# Editing a nanobody against phospholipase D

Target, phospholipase D from Rhizobiaceae: MKAPSLAQEGRARFVVTMPPSPSRIGSVLSATPAAKLLALTQTDDAFRHLARKAQDRLVVMTPYIDAVGCAWVLDMFLSTPAREKILILQSADQLVKYGVDEGALRESATQILIYGDGSTDETFHSKIVLADGSDAYVGSANFLSRSKMANLECGLMVEGPVVSSIATLVEAIIETFKVTEAA

Starting nanobody, numbered sequentially along the chain: QVQLVESGGGLVQAGGSLRLACIASGRTSNIYAIAWFRQAPGKEREFVAAIILSDGKTYYGESVKGRFTISRDNAKNTVYLQMNRLKPEDTAVYFCAAYYLDRAGGGYRLDLSFWGQGTQVTVSS

Backbone model:
Amino acid sequence: MKAPSLAQEGRARFVVTMPPSPSRIGSVLSATPAAKLLALTQTDDAFRHLARKAQDRLVVMTPYIDAVGCAWVLDMFLSTPAREKILILQSADQLVKYGVDEGALRESATQILIYGDGSTDETFHSKIVLADGSDAYVGSANFLSRSKMANLECGLMVEGPVVSSIATLVEAIIETFKVTEAA
Amino acid sequence: QVQLVESGGGLVQAGGSLRLACIASGRTSNIYAIAWFRQAPGKEREFVAAIILSDGKTYYGESVKGRFTISRDNAKNTVYLQMNRLKPEDTAVYFCAAYYLDRAGGGYRLDLSFWGQGTQVTVSS
Repeated sequence: MKAPSLAQEGRARFVVTMPPSPSRIGSVLSATPAAKLLALTQTDDAFRHLARKAQDRLVVMTPYIDAVGCAWVLDMFLSTPAREKILILQSADQLVKYGVDEGALRESATQILIYGDGSTDETFHSKIVLADGSDAYVGSANFLSRSKMANLECGLMVEGPVVSSIATLVEAIIETFKVTEAA
Repeated sequence: QVQLVESGGGLVQAGGSLRLACIASGRTSNIYAIAWFRQAPGKEREFVAAIILSDGKTYYGESVKGRFTISRDNAKNTVYLQMNRLKPEDTAVYFCAAYYLDRAGGGYRLDLSFWGQGTQVTVSS
């Protein structure tokens, strides 16, 4: 698959996970010529592209993660040339629930940050993969087995000026929730 | 720092029960969760069960769901794993581990770096 175009102005490409066969929507879409636009960029392909494009920093921001999702993030972190590899999660419970150990995921990530701590009402629901400050995915897909392989998921892979706004938000989140060494 | 010590392992007949304990000492106030893992010879370490210390929420691996129960004793920093209807496939070294939560600054960082030495459970047929 070719890399998405980085042409002259800001670009957005529709990104989709299609339900597996059999599915009613899959059947309808496979029968129409317009559906070929939807089949060109799968969520997994978009995430793989972003991981490989990042040179300095790859950020994965997802409120929910399961065991398949942990493996998905690990694959991205192992394949990226980026030196900083940051995973931002809603709570630590997701890692505990699936018995994520300090092994491969912890060794591959530069930081795993927790946005919420279970004791506050401050939460997030955004799903973002950010490559440097230049390219991003924003959409519905969490890092879950169903989001990778089963659900209909929709999103945009974007480049250009809008990414600077996304990067600004993500940087603010990182600065707010980074771990500061005690004196 | 945190130290974890397991106890309660041993030899048991298939269909029997054992109760493991994990006793935490040291700076235990920062422990977010205690989990049990097991490792059979030649196999990868497998998640067994976990408990979140603040609210008591529990999680189980698929192979033990319905047979094992994890619980805690708030007064004594002890987490228990009740293992019922044991099978030969449950034979392994069982380790407890602590999810230690760093709370510096405005955020959290989860660290699973404190492990007990393990206790052998052997289930004979």

All structures and binding outcomes here are computed, and none is measured.

## Y59->D

Q: Binder Y59, in CDR2, lies against target K97. What happens with aspartate beside that lysine?

A: The predicted loss is large, and the starting design remains the parent. No reliable pose emerges. A possible charge pair apparently cannot replace the broad surface of the ring.

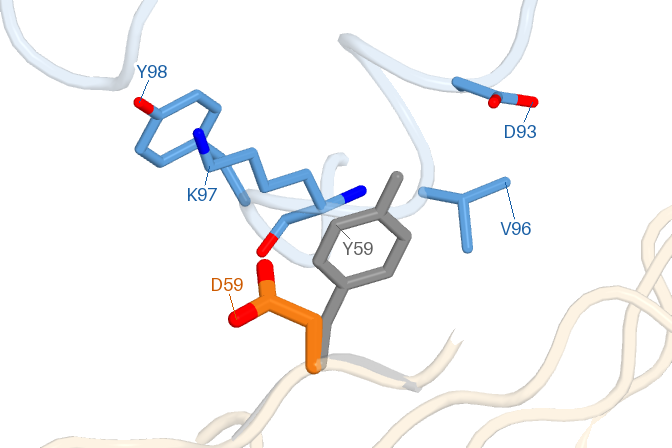
Y59->D overlaid on the parent's pose near target D93 and K97, with the old side chain gray, the new one orange and target residues blue. These views use one predicted model apiece and draw its polar contacts as dashes; some don't hold up in repeat predictions, and the text doesn't count them.

## Y32->F/A50->Y/G105->E

Q: Binder Y32, in CDR1, contacts target A92, D93 and V96 and hydrogen-bonds to D93. Binder A50 (CDR2) grazes target V96, and binder G105 (CDR3) grazes target T180. How do these edits fare together?

A: The variant is predicted to bind much worse, and its placement is uncertain. The missing hydroxyl or either larger side chain could be responsible.

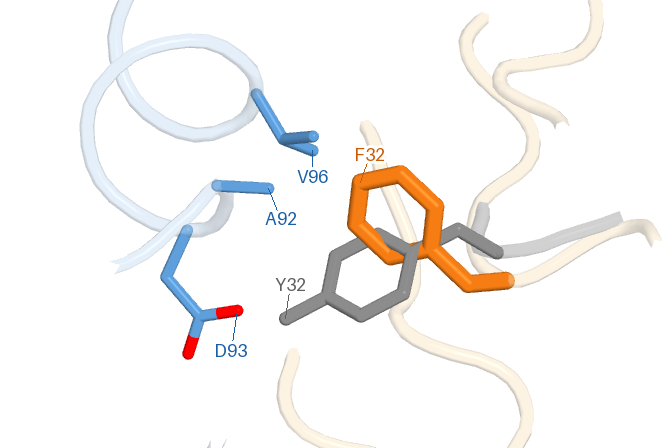
Y32->F overlaid on the parent's pose, with target A92, D93 and V96.

## A33->Y/A50->L/G107->Q

Q: Binder A33, in CDR1, rests on target V96, which binder A50 only brushes. Binder G107, in CDR3, lightly touches target F177 and K178. What does enlarging all three do?

A: The variant underperforms heavily in silico and has no dependable pose. Crowding is plausible, though no single edit can be blamed.

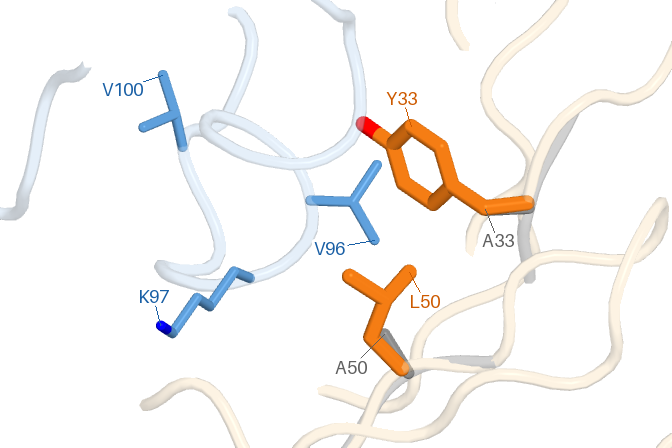
A33->Y/A50->L overlaid on the parent's pose, with target V96, K97 and V100.

## Y99->W/L112->R/S113->T

Q: In CDR3, binder Y99 sits against target V96 and hydrogen-bonds to the backbone of target V100. Binder L112 meets target D101, while binder S113 makes no lasting contact. How does this combination compare with the parent?

A: It is expected to be a weaker binder. Arginine could in principle pair with target D101, but there is no trustworthy pose to support that, and the edits' effects cannot be separated.

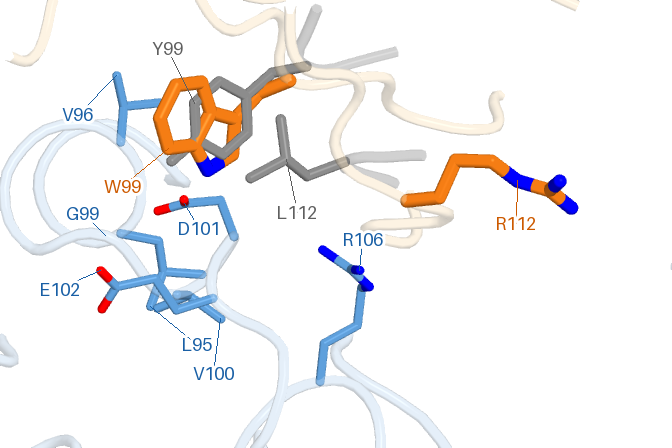
Y99->W/L112->R near target V96, V100, D101 and E102.

## Y100->N/L112->I/S113->L

Q: Of these binder CDR3 residues, only L112 has a steady partner, target D101. What follows from changing all three?

A: The result is a predicted gain, and this variant becomes the parent. Binder I112 lies against target E102, while binder N100 and L113 have no steady contacts. Binder framework residue F47 gains contact with target K97 and Y98, and binder Y59 gains a hydrogen bond to target D93. Binder Y32 and Y99 lose their hydrogen bonds. The edits may act by reshaping CDR3, but none can be credited alone.

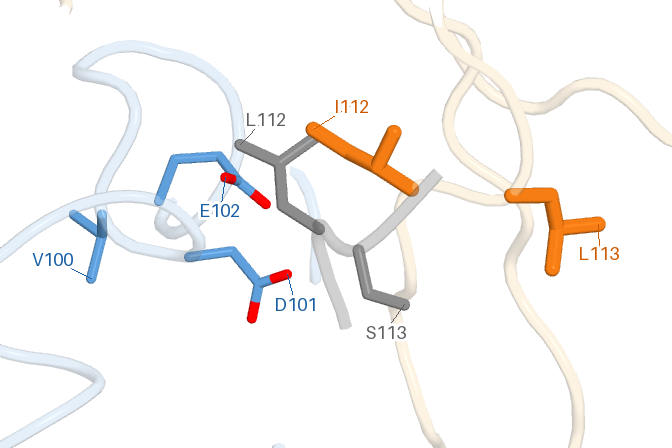
L112->I/S113->L near target V100, D101 and E102.

## L113->N

Q: Binder L113 has no persistent contact with the target. Does a polar replacement matter?

A: It brings a large predicted loss. Binder N113 also lacks a steady partner. Elsewhere, binder L101 leaves target A92, binder A104 reaches target T180, and binder Y108 hydrogen-bonds to the backbone of target D117. These shifts do not clearly explain the result, though leucine may support the loop's own shape.

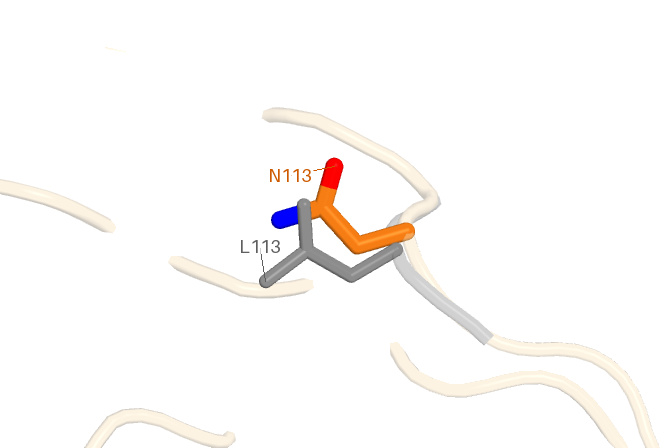
L113->N with the parent overlaid on the new pose and no target residue near enough to draw.

## Y99->F/Y108->S/I112->N

Q: Binder Y99 contacts target V96, binder Y108 covers target I114, G116 and D117, and binder I112 meets target E102. What comes of these CDR3 replacements?

A: A much weaker binder is expected, with no convincing pose. Serine gives up the broad ring at position 108, a plausible cause, although the other edits may contribute.

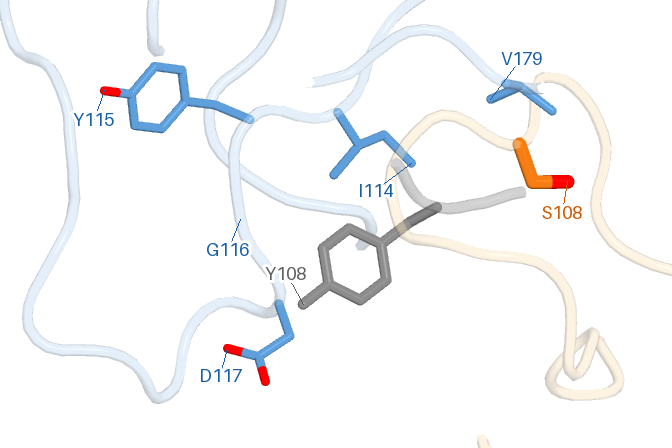
Y108->S overlaid on the parent's pose, with target I114, G116 and D117.

## Y59->N/G106->E/I112->R

Q: Binder Y59 lies against target D93 and K97 and hydrogen-bonds to D93. In CDR3, binder G106 skims target T176, F177 and K178, and binder I112 contacts target E102. How do an amide and two charges fare here?

A: They produce a large predicted loss and leave the pose unresolved. Lost packing or reduced loop flexibility could each play a part.

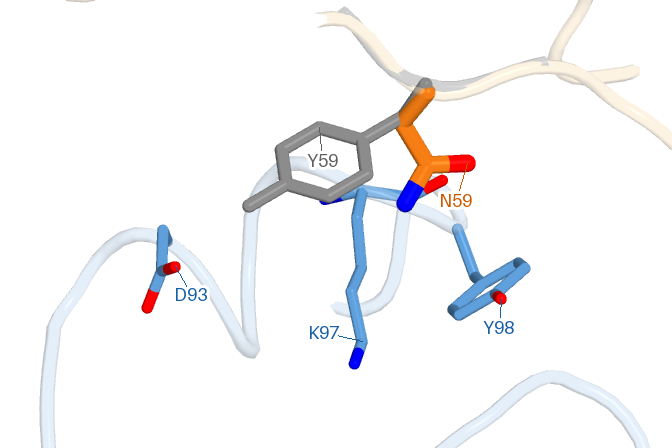
Y59->N overlaid on the parent's pose, with target D93, K97 and Y98.

## G107->L

Q: Binder G107 shares a backbone-to-backbone hydrogen bond with target K178. What does adding a hydrophobic side chain do?

A: Predicted binding is much worse, and the variant cannot be placed reliably. Such a close backbone approach may depend on glycine's small size or unusual flexibility.

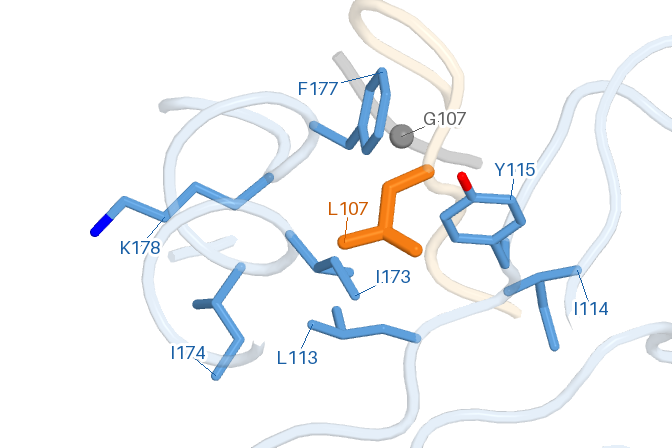
G107->L near target I114, F177 and K178.

## Y108->E

Q: Binder Y108 spans target I114, on a strand, and G116 and D117, in the following loop. How does glutamate compare?

A: It underperforms by a wide margin in silico, with no settled pose. Glutamate probably covers the hydrophobic target I114 poorly and may repel target D117.

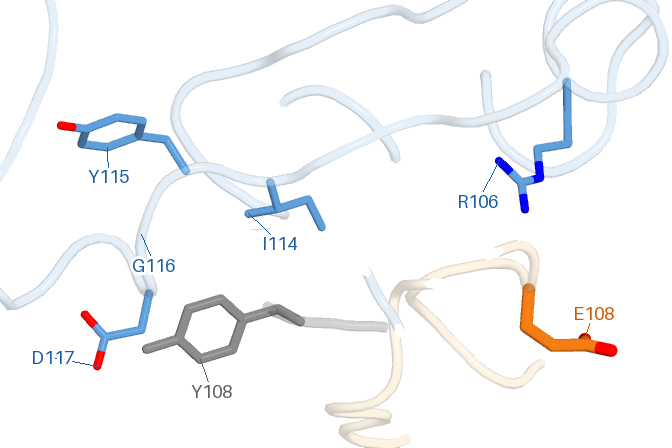
Y108->E overlaid on the parent's pose, with target I114, G116 and D117.

## Y59->M

Q: Binder Y59 offers packing to target D93 and K97 and a hydrogen bond to the former. What happens with flexible, nonpolar methionine?

A: This variant is expected to be a far weaker binder. Its contacts cannot be assigned, but the result suggests that hydrophobic bulk alone is insufficient here.

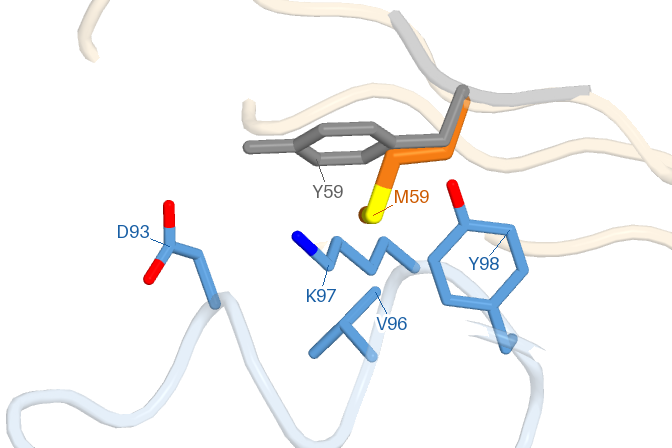
Y59->M overlaid on the parent's pose, with target D93, V96, K97 and Y98.

## R109->K

Q: Binder R109, in CDR3, leans on target V179. What is the effect of another positively charged side chain?

A: A large loss is predicted. Binder K109 still touches target V179, so the contacts do not explain it. Arginine's flat guanidinium group may supply something that charge alone does not.

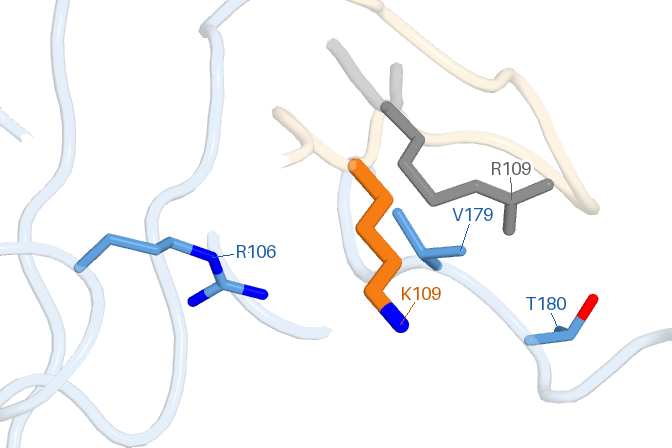
R109->K near target R106, V179 and T180.

## Y59->N

Q: How does asparagine fare as the only edit, replacing binder Y59 against target D93 and K97?

A: It is predicted to bind worse. Binder N59 contacts target K97 and Y98 but lacks the hydrogen bond to target D93, and binder F47 loses target K97. Together with the aspartate and methionine results, this suggests that the site favors tyrosine's combination of ring, reach and hydroxyl.

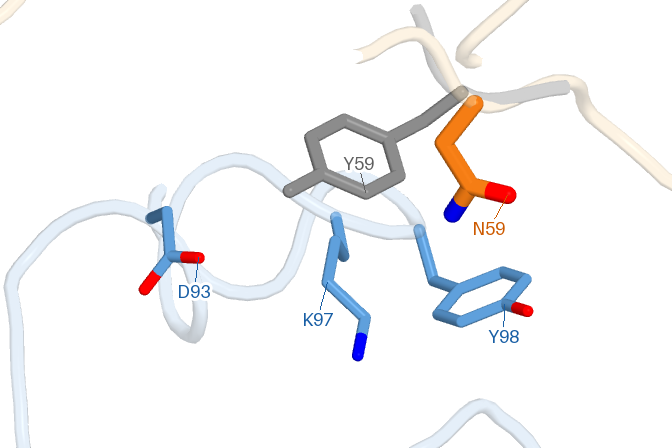
Y59->N near target D93, K97 and Y98.

## D111->Y

Q: In the parent, binder D111 in CDR3 only brushes target D101. What happens when it becomes aromatic?

A: The variant far outperforms the parent in silico and takes its place. Binder Y111 itself merely grazes target D101 and E102. However, binder Y32 gains a hydrogen bond to the backbone of target D117, and binder Y99 settles against target V100 and hydrogen-bonds to its backbone. Binder G107 loses its bond to target K178. Removing a negative charge beside two acidic residues may let the loop sit better, though the ring could also contribute.

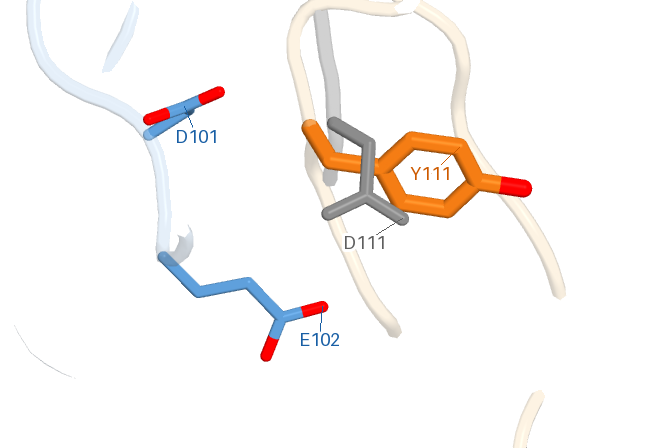
D111->Y near target D101 and E102, with the previous parent overlaid on the new pose.

## Y108->F

Q: Binder Y108 covers target I114, G116 and D117, and its backbone hydrogen-bonds to that of I114. What does removing its hydroxyl do?

A: The predicted loss is large. Binder F108 instead contacts target A92, L95, I112, L113 and I114, and its backbone bond moves to target I112. Binder Y32 trades its bonds to the backbone of target D93 and D117 for one to the D93 side chain, and binder Y99 loses its packing against target V100. The hydroxyl may keep the ring near the polar loop, away from a more hydrophobic site that changes the backbone pairing.

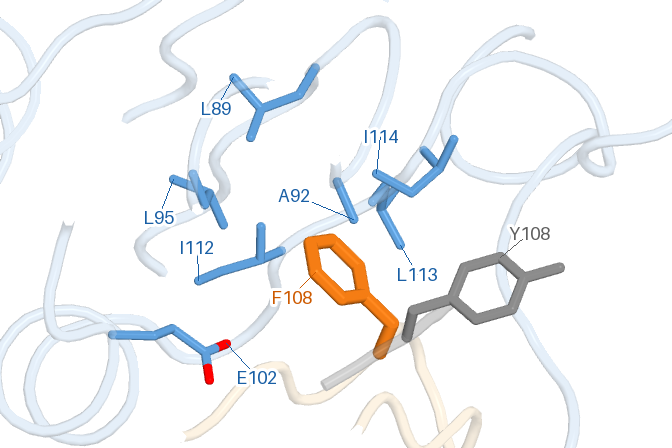
Y108->F near target A92, L95, I112 and I114, with the parent overlaid on the new pose.

## G107->W

Q: Binder G107 now makes only glancing contact with target I114 and F177. How does tryptophan fare there?

A: A much weaker binder is expected. The pose shifts, with binder W107 against target I86, Q111, L113 and K178. Binder R103 gains a salt bridge to target D117, and binder Y108 pairs with the backbone of target I112. Binder Y32 and Y99 change as they do with Y108->F. The new contacts apparently fail to offset the displacement, consistent with a need for glycine here.

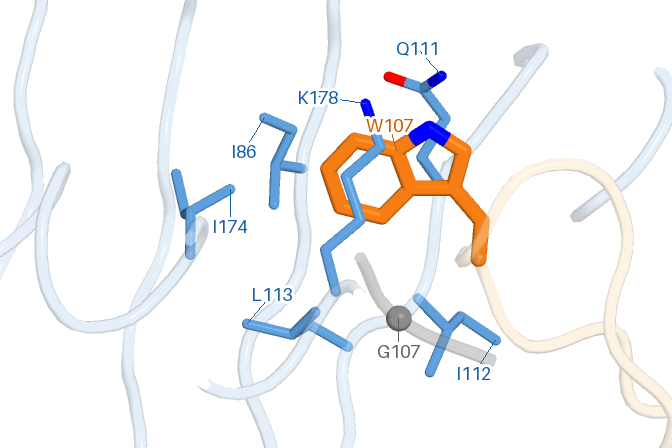
G107->W near target I86, Q111, L113 and K178, with the parent overlaid on the new pose.

## The best design

The best design carries Y100->N/D111->Y/L112->I/S113->L and is predicted to bind far better than the start.

Its sequence: QVQLVESGGGLVQAGGSLRLACIASGRTSNIYAIAWFRQAPGKEREFVAAIILSDGKTYYGESVKGRFTISRDNAKNTVYLQMNRLKPEDTAVYFCAAYNLDRAGGGYRLYILFWGQGTQVTVSS

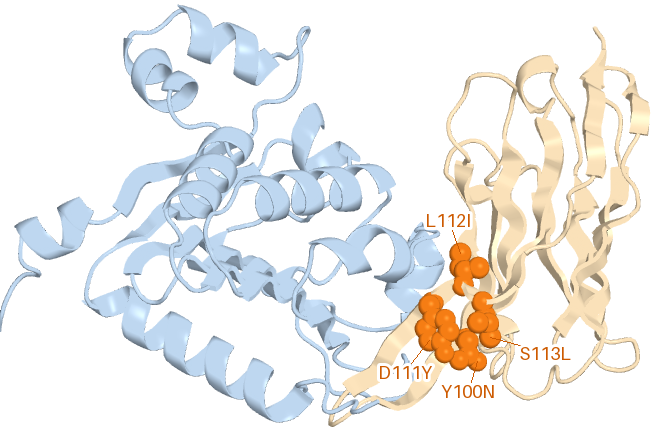
The final complex, with the target pale blue, the binder pale orange and the side chains that differ from the start as orange spheres.

## What this target wants

The predictions favor a binder that covers the target helix from A92 to Y98 with aromatic and aliphatic side chains. Binder Y32, A33, I52, Y99 and L110 surround target V96, while binder F37 and F47 meet target G99. Target D93 takes a salt bridge from binder K57 and a hydrogen bond from binder Y59, where tyrosine outperforms every replacement tried.

In the binder's CDR3, the predictions favor glycine at 107, tyrosine at 108 against target I114, G116 and D117, and arginine at 109, which forms a salt bridge with target E102 in the final design. They also prefer tyrosine to aspartate at binder position 111 and leucine to asparagine at 113, although neither makes much direct contact.

They argue against acidic residues at binder positions 59, 108 and 111, and against bulk at 107. Even conservative edits call for caution, since Y108->F and R109->K each bring a large predicted loss.